Antibody variants against a sporulation protein

How does an antibody hold a surface made largely of strands and loops, where charged side chains stand among glycines, alanines and larger nonpolar residues? This is the problem posed by the site on our target, a sporulation protein. Covering nonpolar surface is generally favorable, but any charge covered along with it needs a partner to replace the water it loses.

Target sequence: MTESIAELLAGLQVQRVRAGTGLRLELSGSVTVLVDSDFRLLAAGGVEHFYPQLGTGVSGGLAVLTGSRLTGAAVSPAGGLELAFDSGRRLVVPPDTAEHPWQIIGPDGPLFTAEPGGYLTG

Starting antibody Fv: VH: QVQLVQSGAEVKKPGASVKVSCKASGYTYTSPTTHWVRQAPGQGLEWMGYIIVINGEPKYNEKFRGKATMTSDTSASTAYMELSSLRSDDTAVYYCAREGMFSVSYGYWGQGTTVTVSS VL: DIVMTQSPSTLSASVGDRVTITCKASQDIGENLAWYQQKPGKAPKLLISDASTLQSGVPSRFSGSGSGTEFTLTISSLQPDDFATYFCQQQNDDTLTFGQGTKLEIK

All structures and binding outcomes here are computed, not measured. Antibody residues carry the label HC (heavy chain) or LC (light chain), and unlabelled residues belong to the target. Numbering is sequential along each chain. Each mutant is compared with the parent sequence, meaning the best design so far.

Q: What happens with HC Y to F at position 29 and HC F to S at position 102? The tyrosine, in CDR-H1, hydrogen bonds to and rests against target E82. The phenylalanine, in CDR-H3, lies against S76, L81, E82 and V92, and its backbone hydrogen bonds to E82.

A: The mutant greatly underperforms in silico and has no reliably predicted pose. Losing the hydroxyl, the ring or both could be responsible.

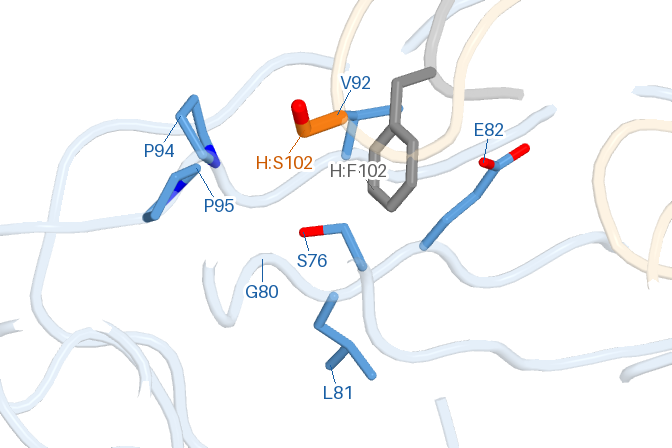
HC F to S at position 102, with the old side chain gray, the new one orange, and target residues including L81, E82 and V92 blue. The close-ups each come from a single predicted structure, whose polar contacts are dashed; the text counts only contacts that most of the models share.

Q: What about HC Y to I at position 29 with HC I to R at position 52? The tyrosine meets E82, while the CDR-H2 isoleucine touches S87 and G88.

A: This pair also underperforms by a wide margin, leaving its placement uncertain. One swap removes a hydrogen bond donor and the other adds a long, charged side chain, and either may hurt.

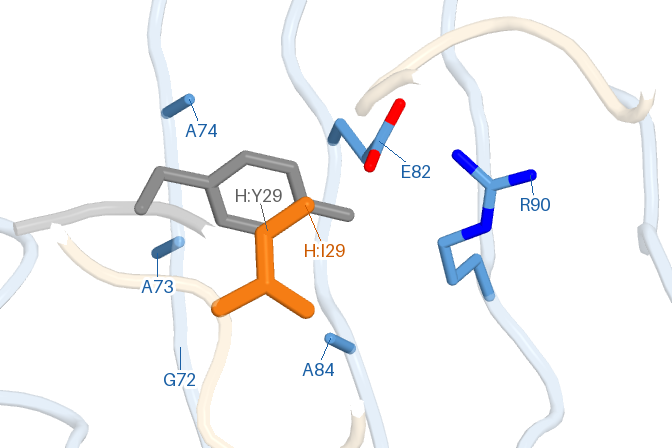
HC Y to I at position 29, overlaid on the parent's pose near target A74, E82 and A84.

Q: HC V104, in CDR-H3, contacts target L42 and V47. What does HC V to L at position 104 do?

A: It roughly ties with the parent sequence and is not kept. Leucine retains both contacts and reaches G46, so this nonpolar patch seems to have room for another carbon.

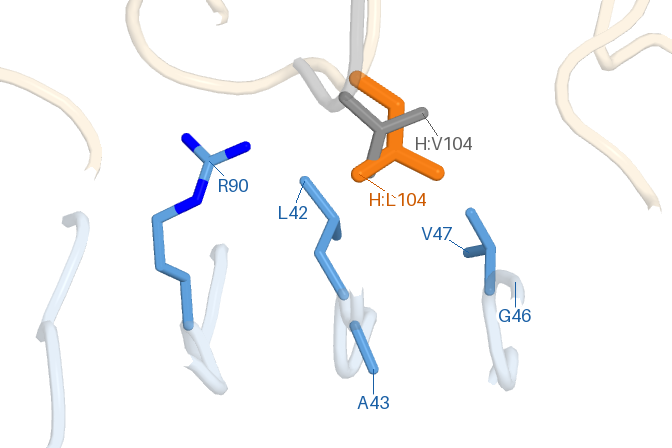
HC V to L at position 104, beside target L42, G46 and V47.

Q: How do HC Y to F at position 50 and LC L to G at position 96 fare? The CDR-H2 tyrosine rests on A44, which the CDR-L3 leucine only grazes.

A: Together they underperform in silico, and no dependable pose emerges. The missing hydroxyl may matter, or glycine may loosen the LC loop.

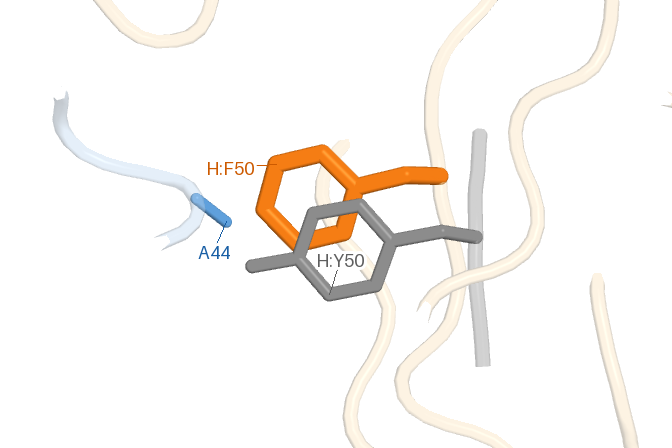
HC Y to F at position 50, next to target A44.

Q: LC N32, in CDR-L1, brushes target V47. What follows from LC N to R at position 32?

A: The mutant underperforms severely. It cannot be placed with confidence, but a long, charged side chain plausibly fits poorly beside a nonpolar patch.

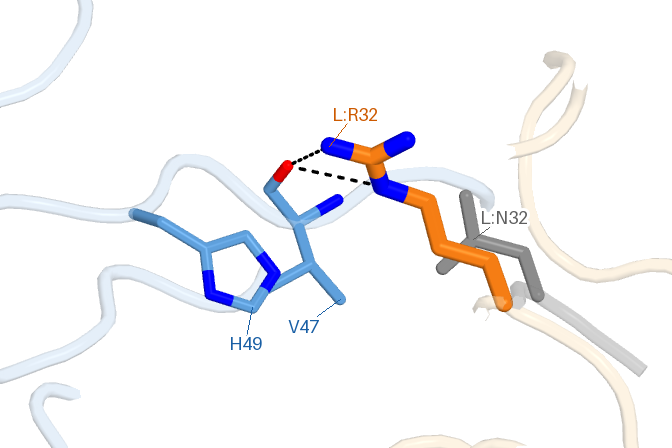
LC N to R at position 32, with target V47 and H49.

Q: What is the effect of HC F to L at position 102, where the ring meets S76, L81, E82 and V92?

A: The parent sequence outperforms this mutant, whose pose is uncertain. Leucine is also nonpolar, which suggests that the ring's size or flat shape matters.

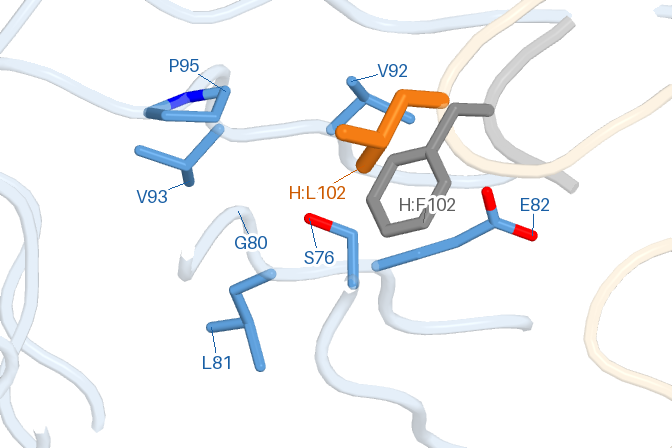
HC F to L at position 102, among target S76, L81, E82 and V92.

Q: What comes of HC I to V at position 54 with HC G to A at position 100? The CDR-H2 isoleucine touches T71 and D86, and the CDR-H3 glycine makes a backbone hydrogen bond to R90.

A: The mutant outperforms in silico, and both swaps enter the parent sequence. Valine keeps only the D86 contact, and alanine preserves the bond to R90. These contacts do not explain the gain. Alanine might steady the loop, but neither swap is tested alone.

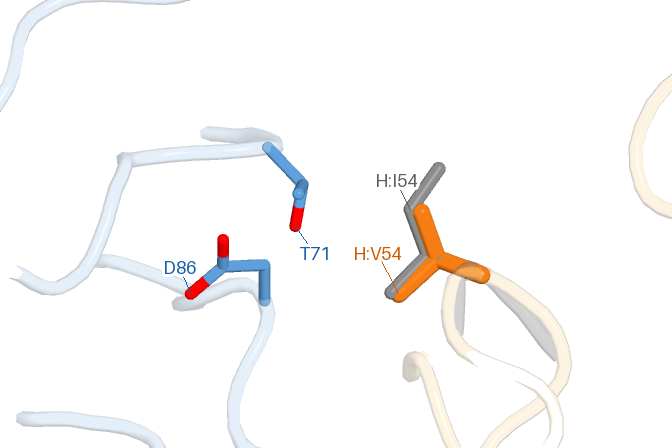
HC I to V at position 54, near target T71 and D86.

Q: How does CDR-H3 take HC F to Y at position 102 with HC V to F at position 104? The old phenylalanine contacts S76, G80, L81, E82 and V92, and the valine contacts L42 and V47.

A: The pair underperforms heavily and yields no trustworthy pose. Both side chains grow, so crowding is possible, as is burial of an unpartnered hydroxyl.

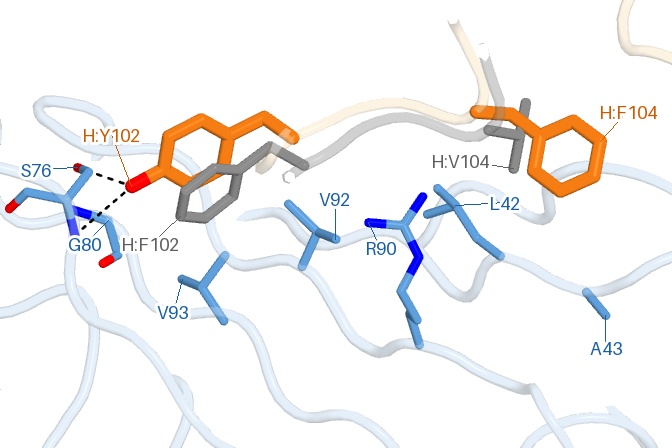
HC F to Y at position 102 and HC V to F at position 104, with target L42, S76, R90 and V92.

Q: What if HC V to L at position 104 comes with LC I to V at position 29? The HC valine touches L42 and V47, while the CDR-L1 isoleucine has no consistent target contact.

A: This mutant outperforms the parent sequence and replaces it. Leucine again adds G46, and LC V29 makes no lasting contact. Elsewhere, HC V54 reaches T71, and HC M101 gains V75 and S76. Since leucine alone is neutral in the starting design, the gain may reflect an indirect LC effect or the combination of swaps now present.

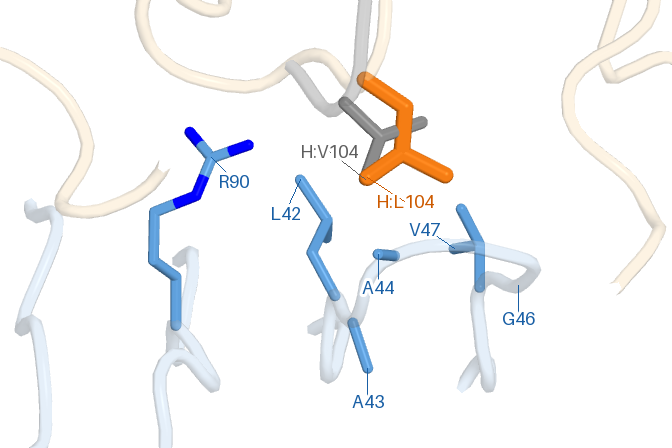
HC V to L at position 104, facing target L42, A43, G46 and V47.

Q: What results from HC I to L at position 52 plus HC F to L at position 102? The isoleucine touches G88, and the ring spans S76, G80, L81, E82 and V92.

A: In silico, the mutant underperforms. HC L52 touches S87 and G88, and LC N32 settles against V47, but HC N55 loses its hydrogen bond to the D86 backbone. HC L102 keeps its backbone bond yet lies against only E82 and V92. That smaller footprint is a likely cause, since the same swap also underperforms alone.

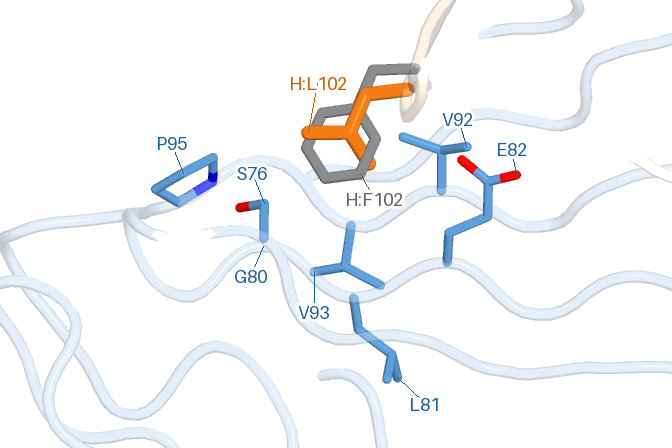
HC F to L at position 102, with target G80, L81, E82 and V92.

Q: LC N92, in CDR-L3, skims target G45. How does LC N to Y at position 92 compare?

A: It underperforms the parent sequence. Tyrosine makes only glancing contact with G45 and G46, which leaves the decline unexplained.

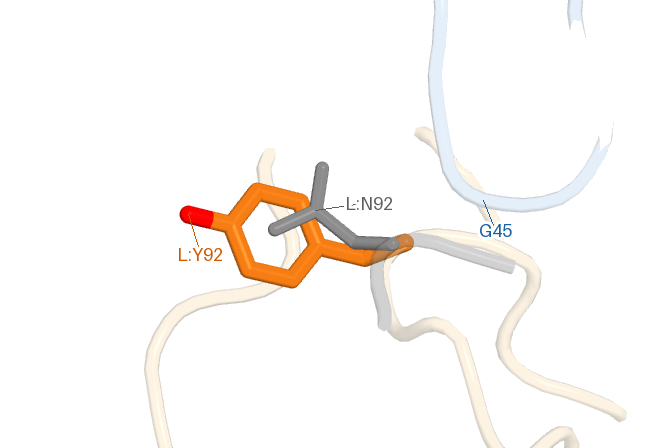
LC N to Y at position 92, near target G45.

Q: LC L96 has no persistent target contact in this parent sequence. What does LC L to I at position 96 bring?

A: The mutant outperforms in silico and becomes the parent sequence. Isoleucine has no persistent contact either, so the benefit is probably indirect. Its different branching may help support the neighboring loops.

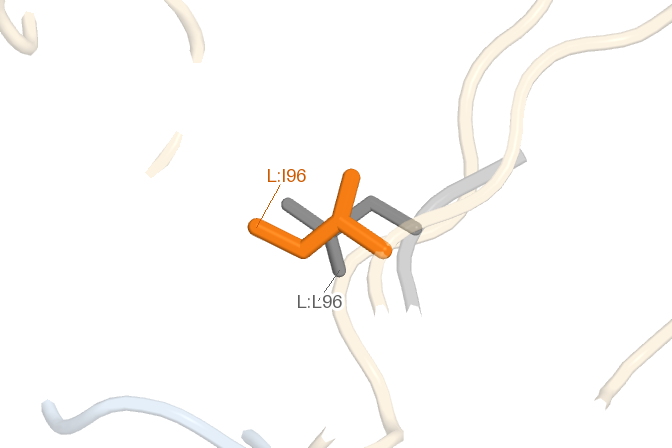
LC L to I at position 96, with no target residue close enough to draw.

Q: HC M101, in CDR-H3, lies along A74, V75, S76 and E82. What happens with HC M to Y at position 101?

A: The swap underperforms by a large margin. Tyrosine retains only A74, and HC S31 loses R90, although HC F102 picks up S76. Flexible methionine probably follows this strand in a way that a rigid ring cannot.

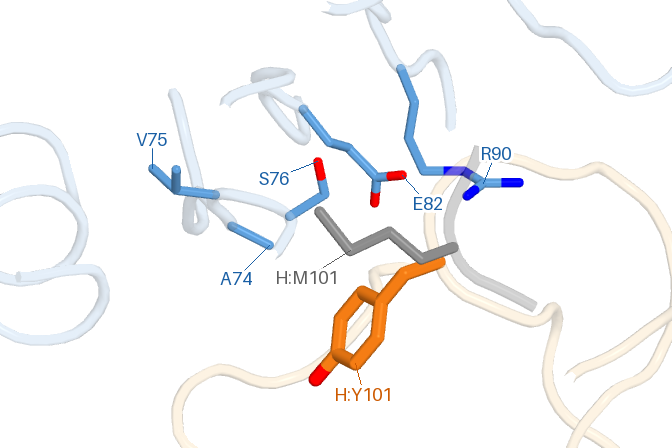
HC M to Y at position 101, beside target A74, V75, S76 and E82.

Q: What about HC V to N at position 54 with HC S to M at position 103? The valine touches T71, and the CDR-H3 serine hydrogen bonds to R90 through its backbone.

A: The parent sequence far outperforms this mutant, for which no pose is convincing. Methionine could form the same backbone bond, so its bulk may be the trouble, or asparagine may be too polar to replace valine.

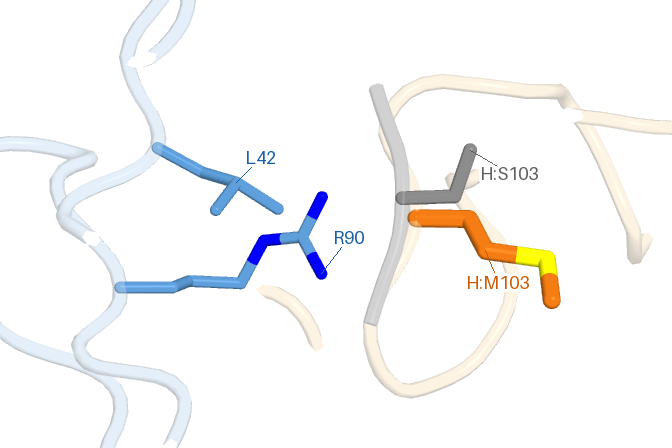
HC S to M at position 103, near target L42 and R90.

Q: How does CDR-H1 respond to HC Y to I at position 29 and HC S to D at position 31? The tyrosine covers G72, A73, A74, E82 and A84 and hydrogen bonds to E82. The serine touches R90.

A: The mutant underperforms sharply in silico. Isoleucine reaches only A6 and G72, aspartate finds no stable contact, and HC P32 loses A84. No salt bridge to R90 appears despite the new negative charge. Losing the tyrosine probably contributes, but it is never replaced on its own.

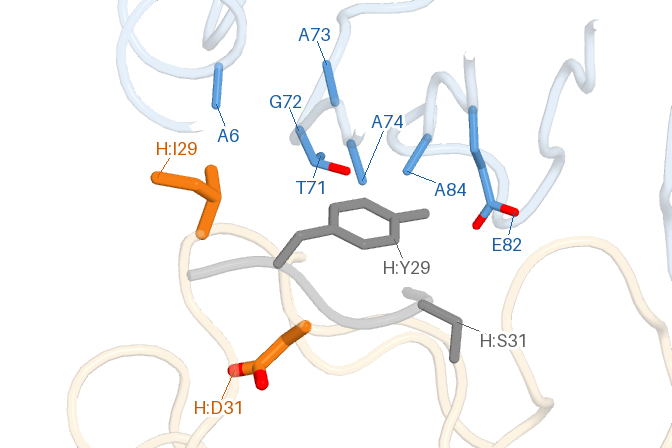
HC Y to I at position 29 and HC S to D at position 31, with target A6, G72, E82 and A84.

Q: What do HC S to M at position 31 and LC D to S at position 94 do together? The HC serine rests against R90, and the CDR-L3 aspartate grazes A44 and G45.

A: They greatly underperform the parent sequence. Methionine holds no target contact, while LC S94 still grazes the same pair. HC Y29 loses A84, and HC F102 gains S76. Disturbed CDR-H1 packing is a plausible cause, though the lost LC charge may also count.

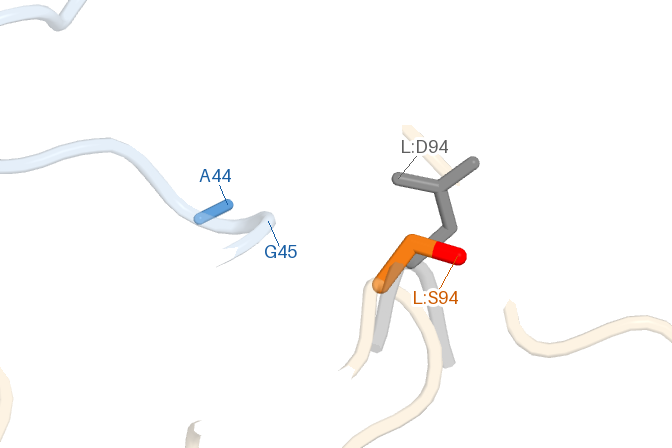
LC D to S at position 94, next to target A44 and G45.

The best design overall carries HC I to V at position 54, HC G to A at position 100, HC V to L at position 104, LC I to V at position 29 and LC L to I at position 96. It far outperforms the starting antibody in silico, and its interface is predicted with confidence.

Final sequence: VH: QVQLVQSGAEVKKPGASVKVSCKASGYTYTSPTTHWVRQAPGQGLEWMGYIIVVNGEPKYNEKFRGKATMTSDTSASTAYMELSSLRSDDTAVYYCAREAMFSLSYGYWGQGTTVTVSS VL: DIVMTQSPSTLSASVGDRVTITCKASQDVGENLAWYQQKPGKAPKLLISDASTLQSGVPSRFSGSGSGTEFTLTISSLQPDDFATYFCQQQNDDTITFGQGTKLEIK

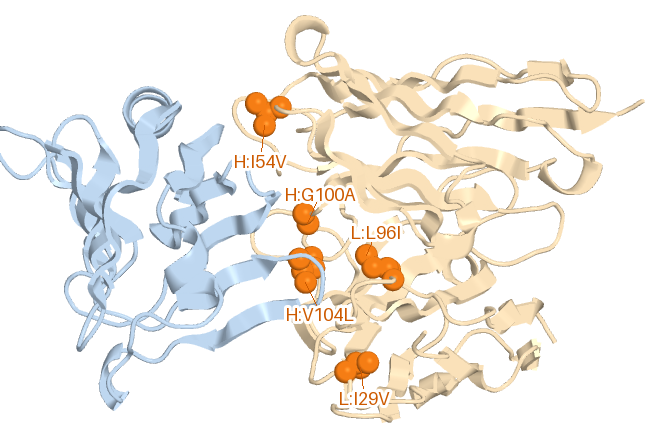
The final complex, with the target pale blue, the antibody pale orange and side chains that differ from the start as orange spheres.

For this target, the predictions favor a binder that gives E82 and R90 polar partners while covering the surface around them. Target E82 takes hydrogen bonds from HC Y29 and the backbone of HC F102. Target R90 forms a salt bridge with HC E99 and hydrogen bonds with the backbones of HC A100 and HC S103. Around these, the preferred side chains are flexible methionine at HC 101, phenylalanine at HC 102, and leucine or valine at HC 104. Serines at HC 31 and HC 103 also look worth keeping, although that evidence comes from paired swaps. In CDR-H2, HC Y50 covers A44, aliphatic HC I52 and HC V54 add packing, and HC N55 bonds to the D86 backbone.

The predictions disfavor leucine at HC 102, tyrosine at HC 101, and large additions at the rim, such as arginine at LC 32 or tyrosine at LC 92. They lean toward small aliphatic adjustments that leave the polar contacts intact, even at positions with no direct hold on the target.